Editing a minibinder against a Pseudomonas DUF2591 protein

The target is a DUF2591 domain-containing protein from Pseudomonas, and the sequence here may be just one domain of it.

Target sequence: MNRMVSVRTEELAGPALDWAIETIEGSPQPSAGQLQLFAQVDAEQLIEKYGVWVERGYHYPWLAATDKEPWHRMDGETRTIAVFRAVVWSKHGPNVKVPAELFQQ

Starting minibinder: GLTAAEVEGLTDEELAPYVPVPQVKAGARAIREAASEEERRRLLREGVEVLRNSPKARLPPETAAAIILKYVRQ

Here is the predicted structure of the unmutated complex.
Amino acid sequence: MNRMVSVRTEELAGPALDWAIETIEGSPQPSAGQLQLFAQVDAEQLIEKYGVWVERGYHYPWLAATDKEPWHRMDGETRTIAVFRAVVWSKHGPNVKVPAELFQQ
Amino acid sequence: GLTAAEVEGLTDEELAPYVPVPQVKAGARAIREAASEEERRRLLREGVEVLRNSPKARLPPETAAAIILKYVRQ
Repeated sequence: MNRMVSVRTEELAGPALDWAIETIEGSPQPSAGQLQLFAQVDAEQLIEKYGVWVERGYHYPWLAATDKEPWHRMDGETRTIAVFRAVVWSKHGPNVKVPAELFQQ
Repeated sequence: GLTAAEVEGLTDEELAPYVPVPQVKAGARAIREAASEEERRRLLREGVEVLRNSPKARLPPETAAAIILKYVRQ
């Protein structure tokens, strides 16, 4: 059994963020052997599905929020990161459990 | 500062120094489309809190509410 850690959604990145999106849009509990899988979810598909507003910030790279949680904007270095974090926040709130192997401190 | 009475006559451009207008429009749309009264109250309450603490300007809660409701009525 893989050890799970609780991670702040606003800090999710890389494989941990991809894993969280995959649990939402694909396999609900990817096995440890699937830790190398990247979500093939296009951010534009999530924008349409969850009514995401997204904008490039003047002082921030990107900002996004879903239509159900429009007041909880997430930022990200890329458009995809911001959108993914917004969707994860909408589903799991401010914290999410991810396999420890995917979280880099 | 900006009062609730002043809000109704202002354009998007005139409100932009006070609030992130795209976010307000998204929040207003969510309020119009909310499935329940509980959800509507939650969305309005959260929106007021976000806008009154806006990094662009500190706003009275009633002014924040007026801004959101302006866009809800569109």

Nothing here has been tested at the bench: every structure and every effect on binding is a model's prediction.

1. The first candidate takes the binder from Q to G at position 23. Predicted affinity for the target: worsened. In the starting design, Q23 sits in helix 3, lies against the target's W53 and W71, and hydrogen bonds to the backbone of target P70. With glycine there, the model cannot place the binder with confidence. The likely cost is a side chain that both covers aromatic rings and supplies a hydrogen bond. The starting sequence remains the working design.

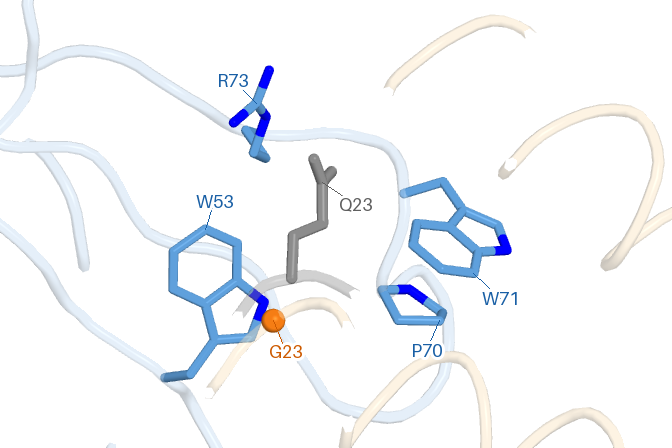
Q to G at binder position 23 beside target W53, P70, W71 and R73, with the old side chain gray, the new one orange and target residues blue, as in all the close-ups. Dashes in these pictures mark polar contacts in a single prediction; the text counts only contacts that most of the models share.

2. Two edits go into helix 4 together, E to R at position 46 and V to P at position 50. This variant is predicted to engage the target far less strongly than the working design does. Both original residues rest on target W71, and the binder's E46 also lies near the like charge of target E69. Arginine looks sensible on charge alone, but the variant has no reliable pose. Proline lacks the backbone NH that a helix needs, so it is the natural suspect, although the pair cannot be separated. Neither edit is kept.

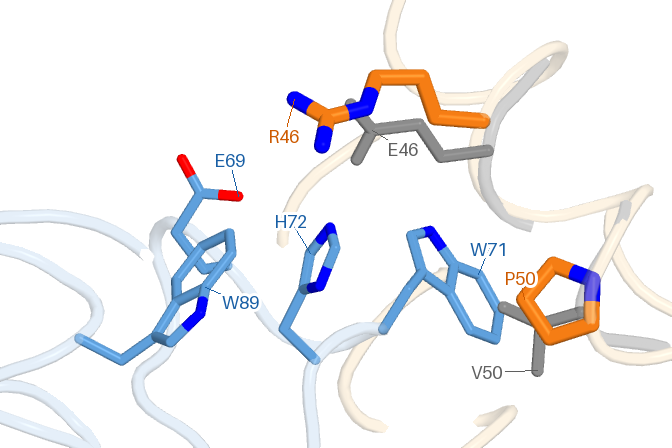
E to R at position 46 and V to P at position 50, overlaid on the earlier design's pose, with target E69, W71, H72 and W89.

3. The variant with P to A at position 22 is a keeper, predicted to bind far better. The proline, near the start of helix 3, only grazes target E55. Alanine nestles against target W53 and E55, and its backbone hydrogen bonds to E55. The pose shifts: binder V21 also bonds to E55 through its backbone, L51 meets target W71, and K56 meets target Y60. In exchange, binder A30 and L43 come off target P70, and R42 loses its salt bridge to target E69. The first NH groups of a helix have no partners within it and suit an acidic side chain well, so freeing the one that proline blocked plausibly explains the gain. This becomes the working design.

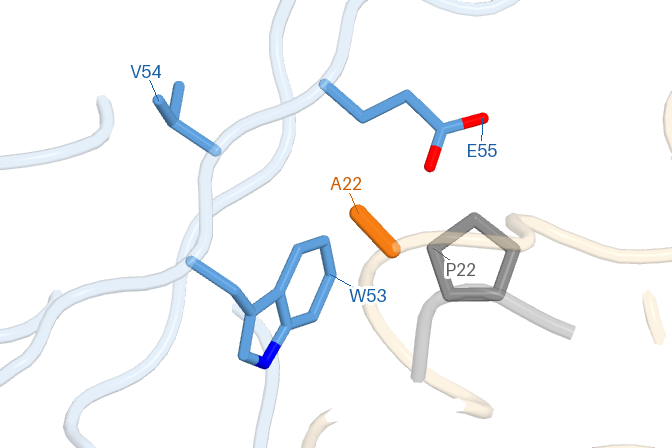
P to A at binder position 22, with target W53, V54 and E55.

4. Next comes P to K at position 20. Modelled affinity: worsened. This proline is in the loop leading into helix 3, in light contact with target E55, Y60, L63 and R73. Lysine forms a salt bridge with E55, but the backbone bonds from binder V21 and A22 to that same glutamate disappear, as does the packing of A22 on target W53. The older contacts with target P70 and E69 return. A salt bridge from a flexible side chain seems a poor trade for seating the helix end on E55, and P20 stays.

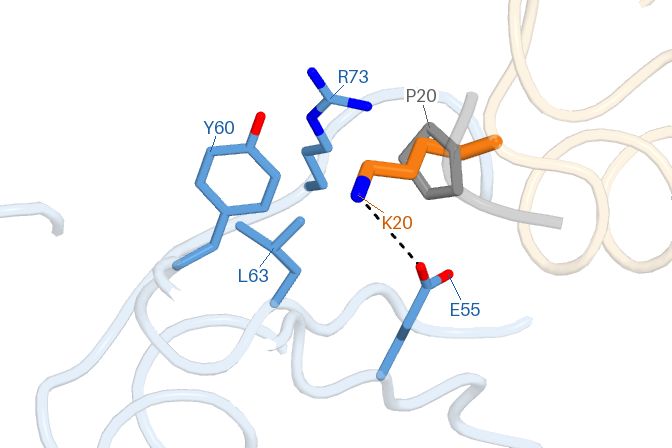
P to K at binder position 20, with target E55, Y60, L63 and R73.

5. With G to A at position 27, the binder is expected to engage the target less strongly than the working design does. G27, in helix 3, just brushes target P70 and W71, and the added methyl packs on both. The pose moves, bringing binder V24 onto W71 and R42 back to target K68 and E69, while V21 and A22 lose their backbone bonds to target E55. Alanine usually suits a helix better than glycine, but here even a methyl appears to lever the helix off its best seat. The glycine is retained.

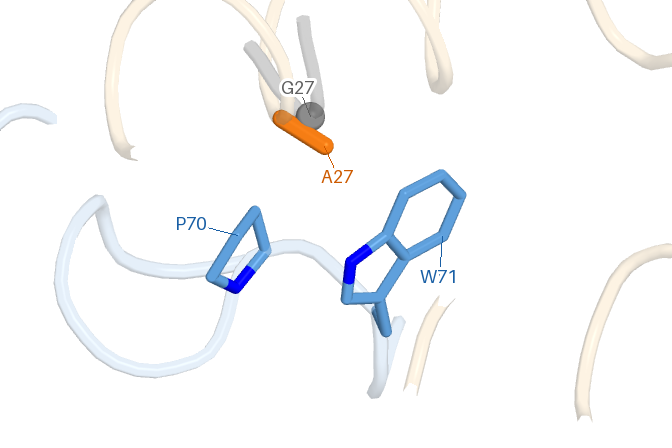
G to A at binder position 27, with target P70 and W71.

6. The variant with A to P at position 26 is one to drop, with far worse predicted binding. A26 presents a small hydrophobic surface to target W53 from within helix 3. With proline, no dependable pose emerges. Proline at this depth in a helix interrupts the backbone hydrogen bonding, which probably distorts the segment that faces W53.

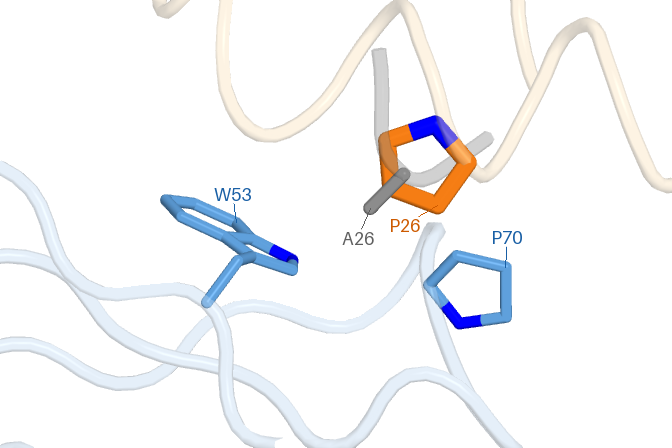
A to P at binder position 26, with target W53 and P70.

7. This candidate has Q to I at position 23. Computed affinity: much worsened. In the working design, Q23 packs against target W53, W71 and R73 and hydrogen bonds to R73 and to the backbone of P70. The isoleucine variant cannot be docked confidently. A greasy residue between tryptophans is tempting, but isoleucine branches close to the backbone and has no polar tip, so it presumably matches neither the shape nor the hydrogen bonding of this spot. The edit is discarded.

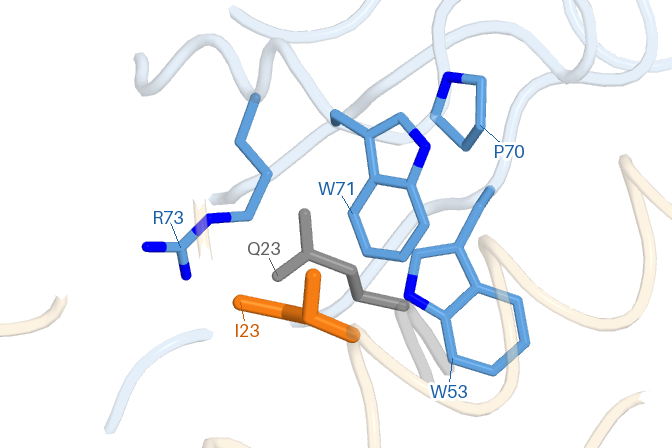
Q to I at binder position 23, with target W53, P70, W71 and R73.

8. Helix 3 receives V to A at position 21 and G to N at position 27. The model has this variant engaging the target far less strongly than the working design does. Binder V21 bonds to target E55 through its backbone, which alanine could in principle still do, while G27 lies close to target P70 and W71. The variant yields no trustworthy pose. Crowding by asparagine would fit the result with alanine at 27, but a contribution from position 21 cannot be excluded. Both edits are left behind.

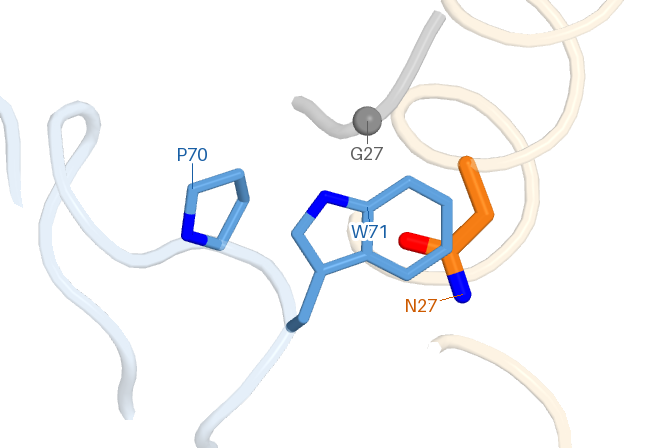
G to N at binder position 27, with target P70 and W71.

9. The variant with Q to S at position 23 is another drop, predicted to bind far worse. Again the model finds no convincing placement. Serine can hydrogen bond, but it is probably too short to cover target W53 and W71 while reaching P70 and R73. Taken with glycine and isoleucine, this suggests that the site wants glutamine's length and its polar amide together.

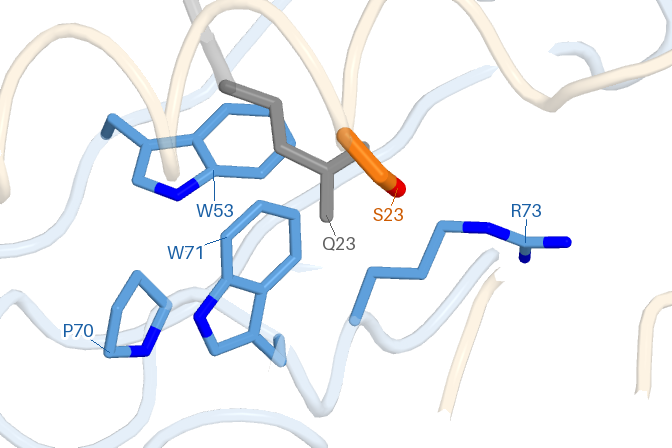
Q to S at binder position 23, with target W53, P70, W71 and R73.

10. Over in helix 1, the edit is E to D at position 6. Predicted affinity: essentially maintained. Neither residue makes a lasting contact with the target. Shortening a side chain away from the interface while keeping its charge would be expected to matter little, and the working design keeps E6.

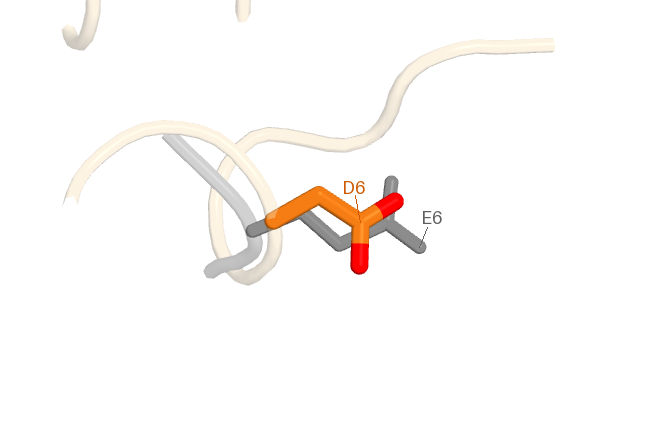
E to D at binder position 6, with no target residue near enough to draw.

11. With G to E at position 47, the binder is predicted to engage the target far less strongly than the working design does. G47 lies in helix 4 and makes only slight contact with target W71, and the glutamate variant has no confident pose. A faint contact need not mean spare room: the lack of a side chain may be what lets the tryptophan approach the helix. The edit is not carried forward.

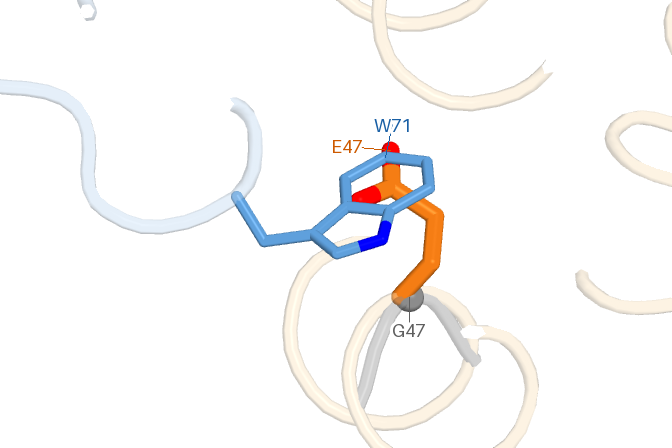
G to E at binder position 47, overlaid on the earlier design's pose, with target W71.

12. The variant with L to V at position 51 and K to R at position 56 is a keeper, with better modelled binding. In helix 4, valine packs on target W71 as leucine did. In the following loop, the binder's K56 lay against target Y60 and hydrogen bonded to it, whereas arginine forms a salt bridge with target E55. Binder Q23 also gains a hydrogen bond to the backbone of W71, and binder P55 settles on target R73. Unlike the lysine at 20, this charge reaches E55 without displacing the helix 3 backbone bonds. Either the salt bridge or a closer fit around the smaller valine could be responsible, and both edits enter the working design.

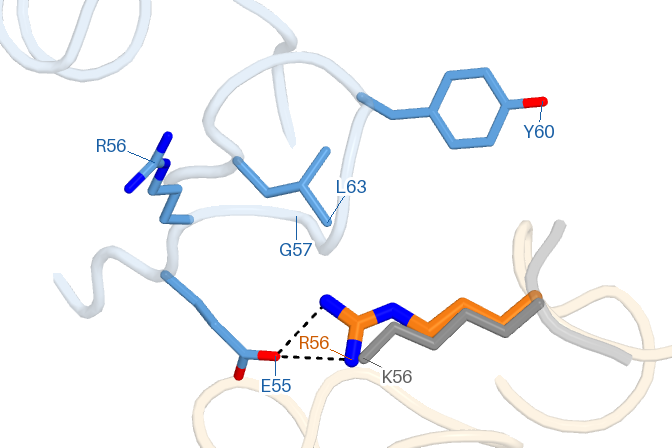
K to R at binder position 56, with target E55, R56, G57, Y60 and L63.

13. This candidate pairs L to F at position 43 with R to M at position 56. Expected affinity: much worsened. In helix 4, phenylalanine keeps leucine's backbone bond to target W71 and adds packing on target K68 and P70. Methionine gives up the salt bridge to target E55 and finds no stable partner. The pose shifts toward target P70 and E69, binder P20 leaves target L63, and V21 and A22 lose their backbone bonds to E55. The larger ring may tip the binder, the missing charge may release it, or both may happen. Neither edit is adopted.

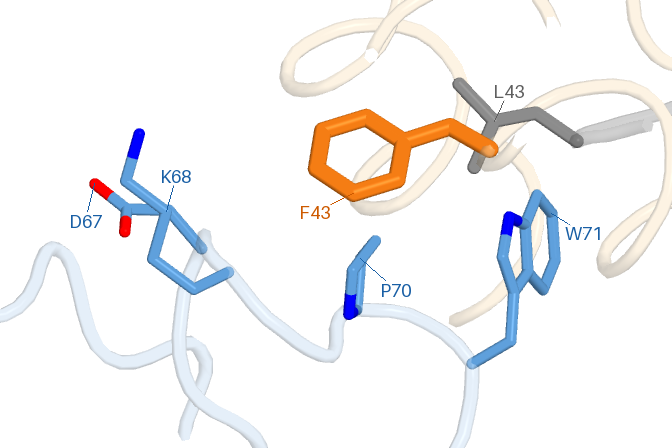
L to F at binder position 43, with target D67, K68, P70 and W71.

14. The variant with G to L at position 47 is computed to engage the target far less strongly than the working design does. Where glycine skims target W71, leucine leaves the model without a reliable pose. Leucine is normally a good partner for tryptophan and a good helix former, so its faring as poorly as glutamate points to lack of space. G47 stays.

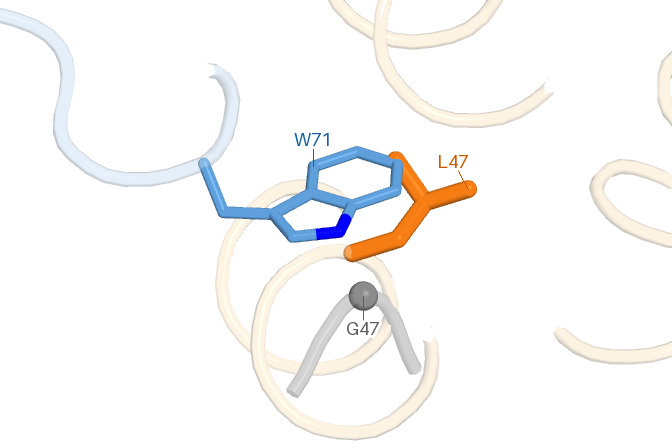
G to L at binder position 47, overlaid on the earlier design's pose, with target W71.

15. The variant with A to F at position 26 is a drop, predicted to bind far worse. Alanine touches only target W53, while phenylalanine keeps that contact and extends to target A65, T66, D67 and P70. Binder A30 and L43 return to P70 as well. However, binder P20 comes off target L63, and the backbone bonds from V21 and A22 to target E55 are lost. The ring seems to act as a wedge, adding local packing at the expense of the anchor at the start of helix 3.

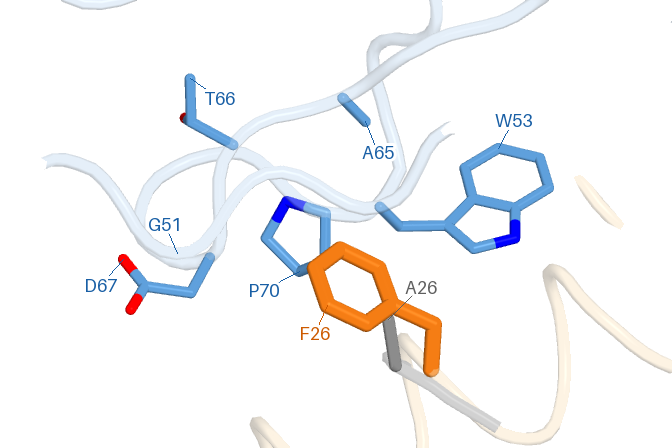
A to F at binder position 26, with target G51, W53, A65, T66, D67 and P70.

16. Here the edit is V to S at position 50. Predicted affinity: improved. Valine in helix 4 simply packs on target W71. Serine keeps that contact, hydrogen bonds to the backbone of W71, and bonds to target R73 through both its side chain and its backbone. Binder N53 gains a backbone bond to R73 too, and E46 settles on W71, albeit near the like charge of target E69. A small hydroxyl-bearing residue apparently suits the polar groups bordering the tryptophan better than a purely hydrophobic one. S50 joins the working design.

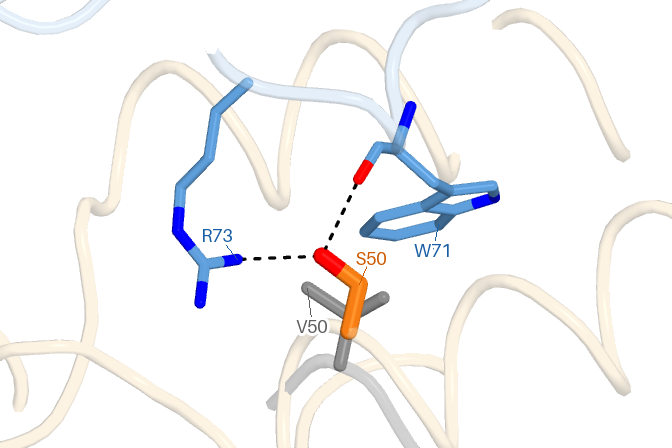
V to S at binder position 50, with target W71 and R73.

17. With E to Q at position 46, the binder is predicted to engage the target about as strongly as the working design does. Glutamine preserves this helix 4 residue's packing on target W71 and removes the negative charge near target E69. The lack of a gain suggests that the repulsion costs little, perhaps because water screens it. E46 is left in place.

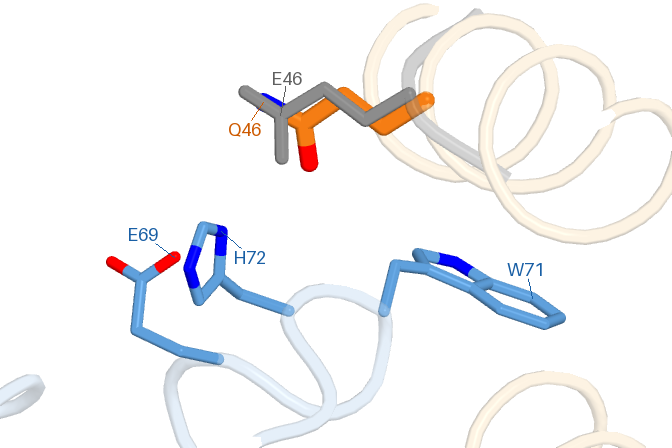
E to Q at binder position 46, with target E69, W71 and H72.

18. The variant with G to D at position 47 is a drop, with far worse predicted binding. Glycine's light contact with target W71 gives way to a complex the model cannot settle on. Aspartate is shorter than glutamate but fares similarly, as does uncharged leucine, so the simplest reading is that these side chains all take up space the tryptophan needs.

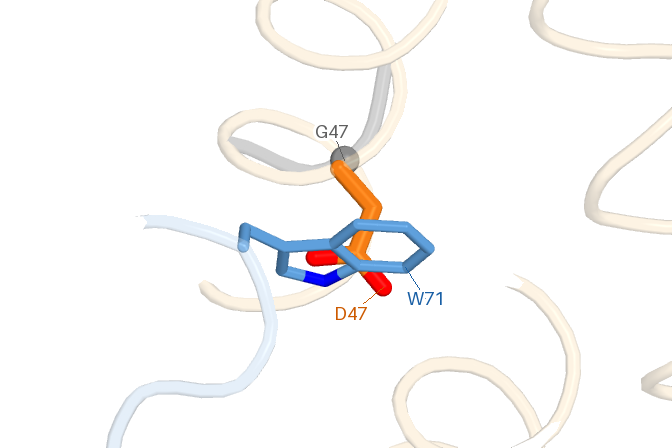
G to D at binder position 47, overlaid on the earlier design's pose, with target W71.

The best design overall is candidate 16, which carries P to A at position 22, V to S at position 50, L to V at position 51 and K to R at position 56. It is predicted to bind far better than the starting design, and its modelled interface is confident.

Final sequence: GLTAAEVEGLTDEELAPYVPVAQVKAGARAIREAASEEERRRLLREGVESVRNSPRARLPPETAAAIILKYVRQ

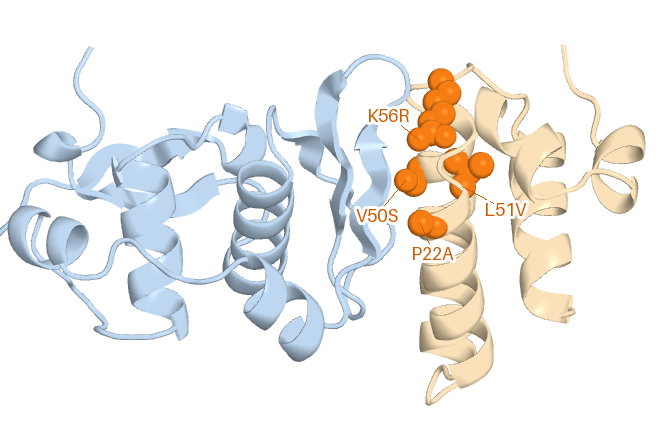
The whole final complex, with the target pale blue, the binder pale orange and the side chains that differ from the start shown as orange spheres.

The predictions favor a binder that seats the start of helix 3 on target E55 and fits closely around target W53, W71 and R73. For E55, that means free backbone NH groups at binder positions 21 and 22, with alanine at 22 and the preceding P20 resting on target W53 and L63. Arginine at binder position 56 adds a salt bridge to E55 and, in the final model, also contacts target Y58 and the backbone of target R56, though it is never tested as a lone edit. Position 23 favors glutamine, long enough to pack against both tryptophans and polar enough to bond to R73 and the target backbone. Position 26 favors a small alanine against W53.

Around target W71, the models prefer glycine at binder positions 27 and 47, a small hydrogen-bonding serine at 50 that also engages target R73, and aliphatic packing from V51 and I68, with a backbone bond from L43. Position 46 accepts glutamate or glutamine about equally. The things to avoid are proline within the contacting helices, side chains in place of those glycines, a bulky ring at 26, and short or purely hydrophobic replacements for Q23. Be wary, too, of extra contacts around target P70 and E69: every candidate that gains them while losing the backbone bonds to E55 is predicted to bind worse.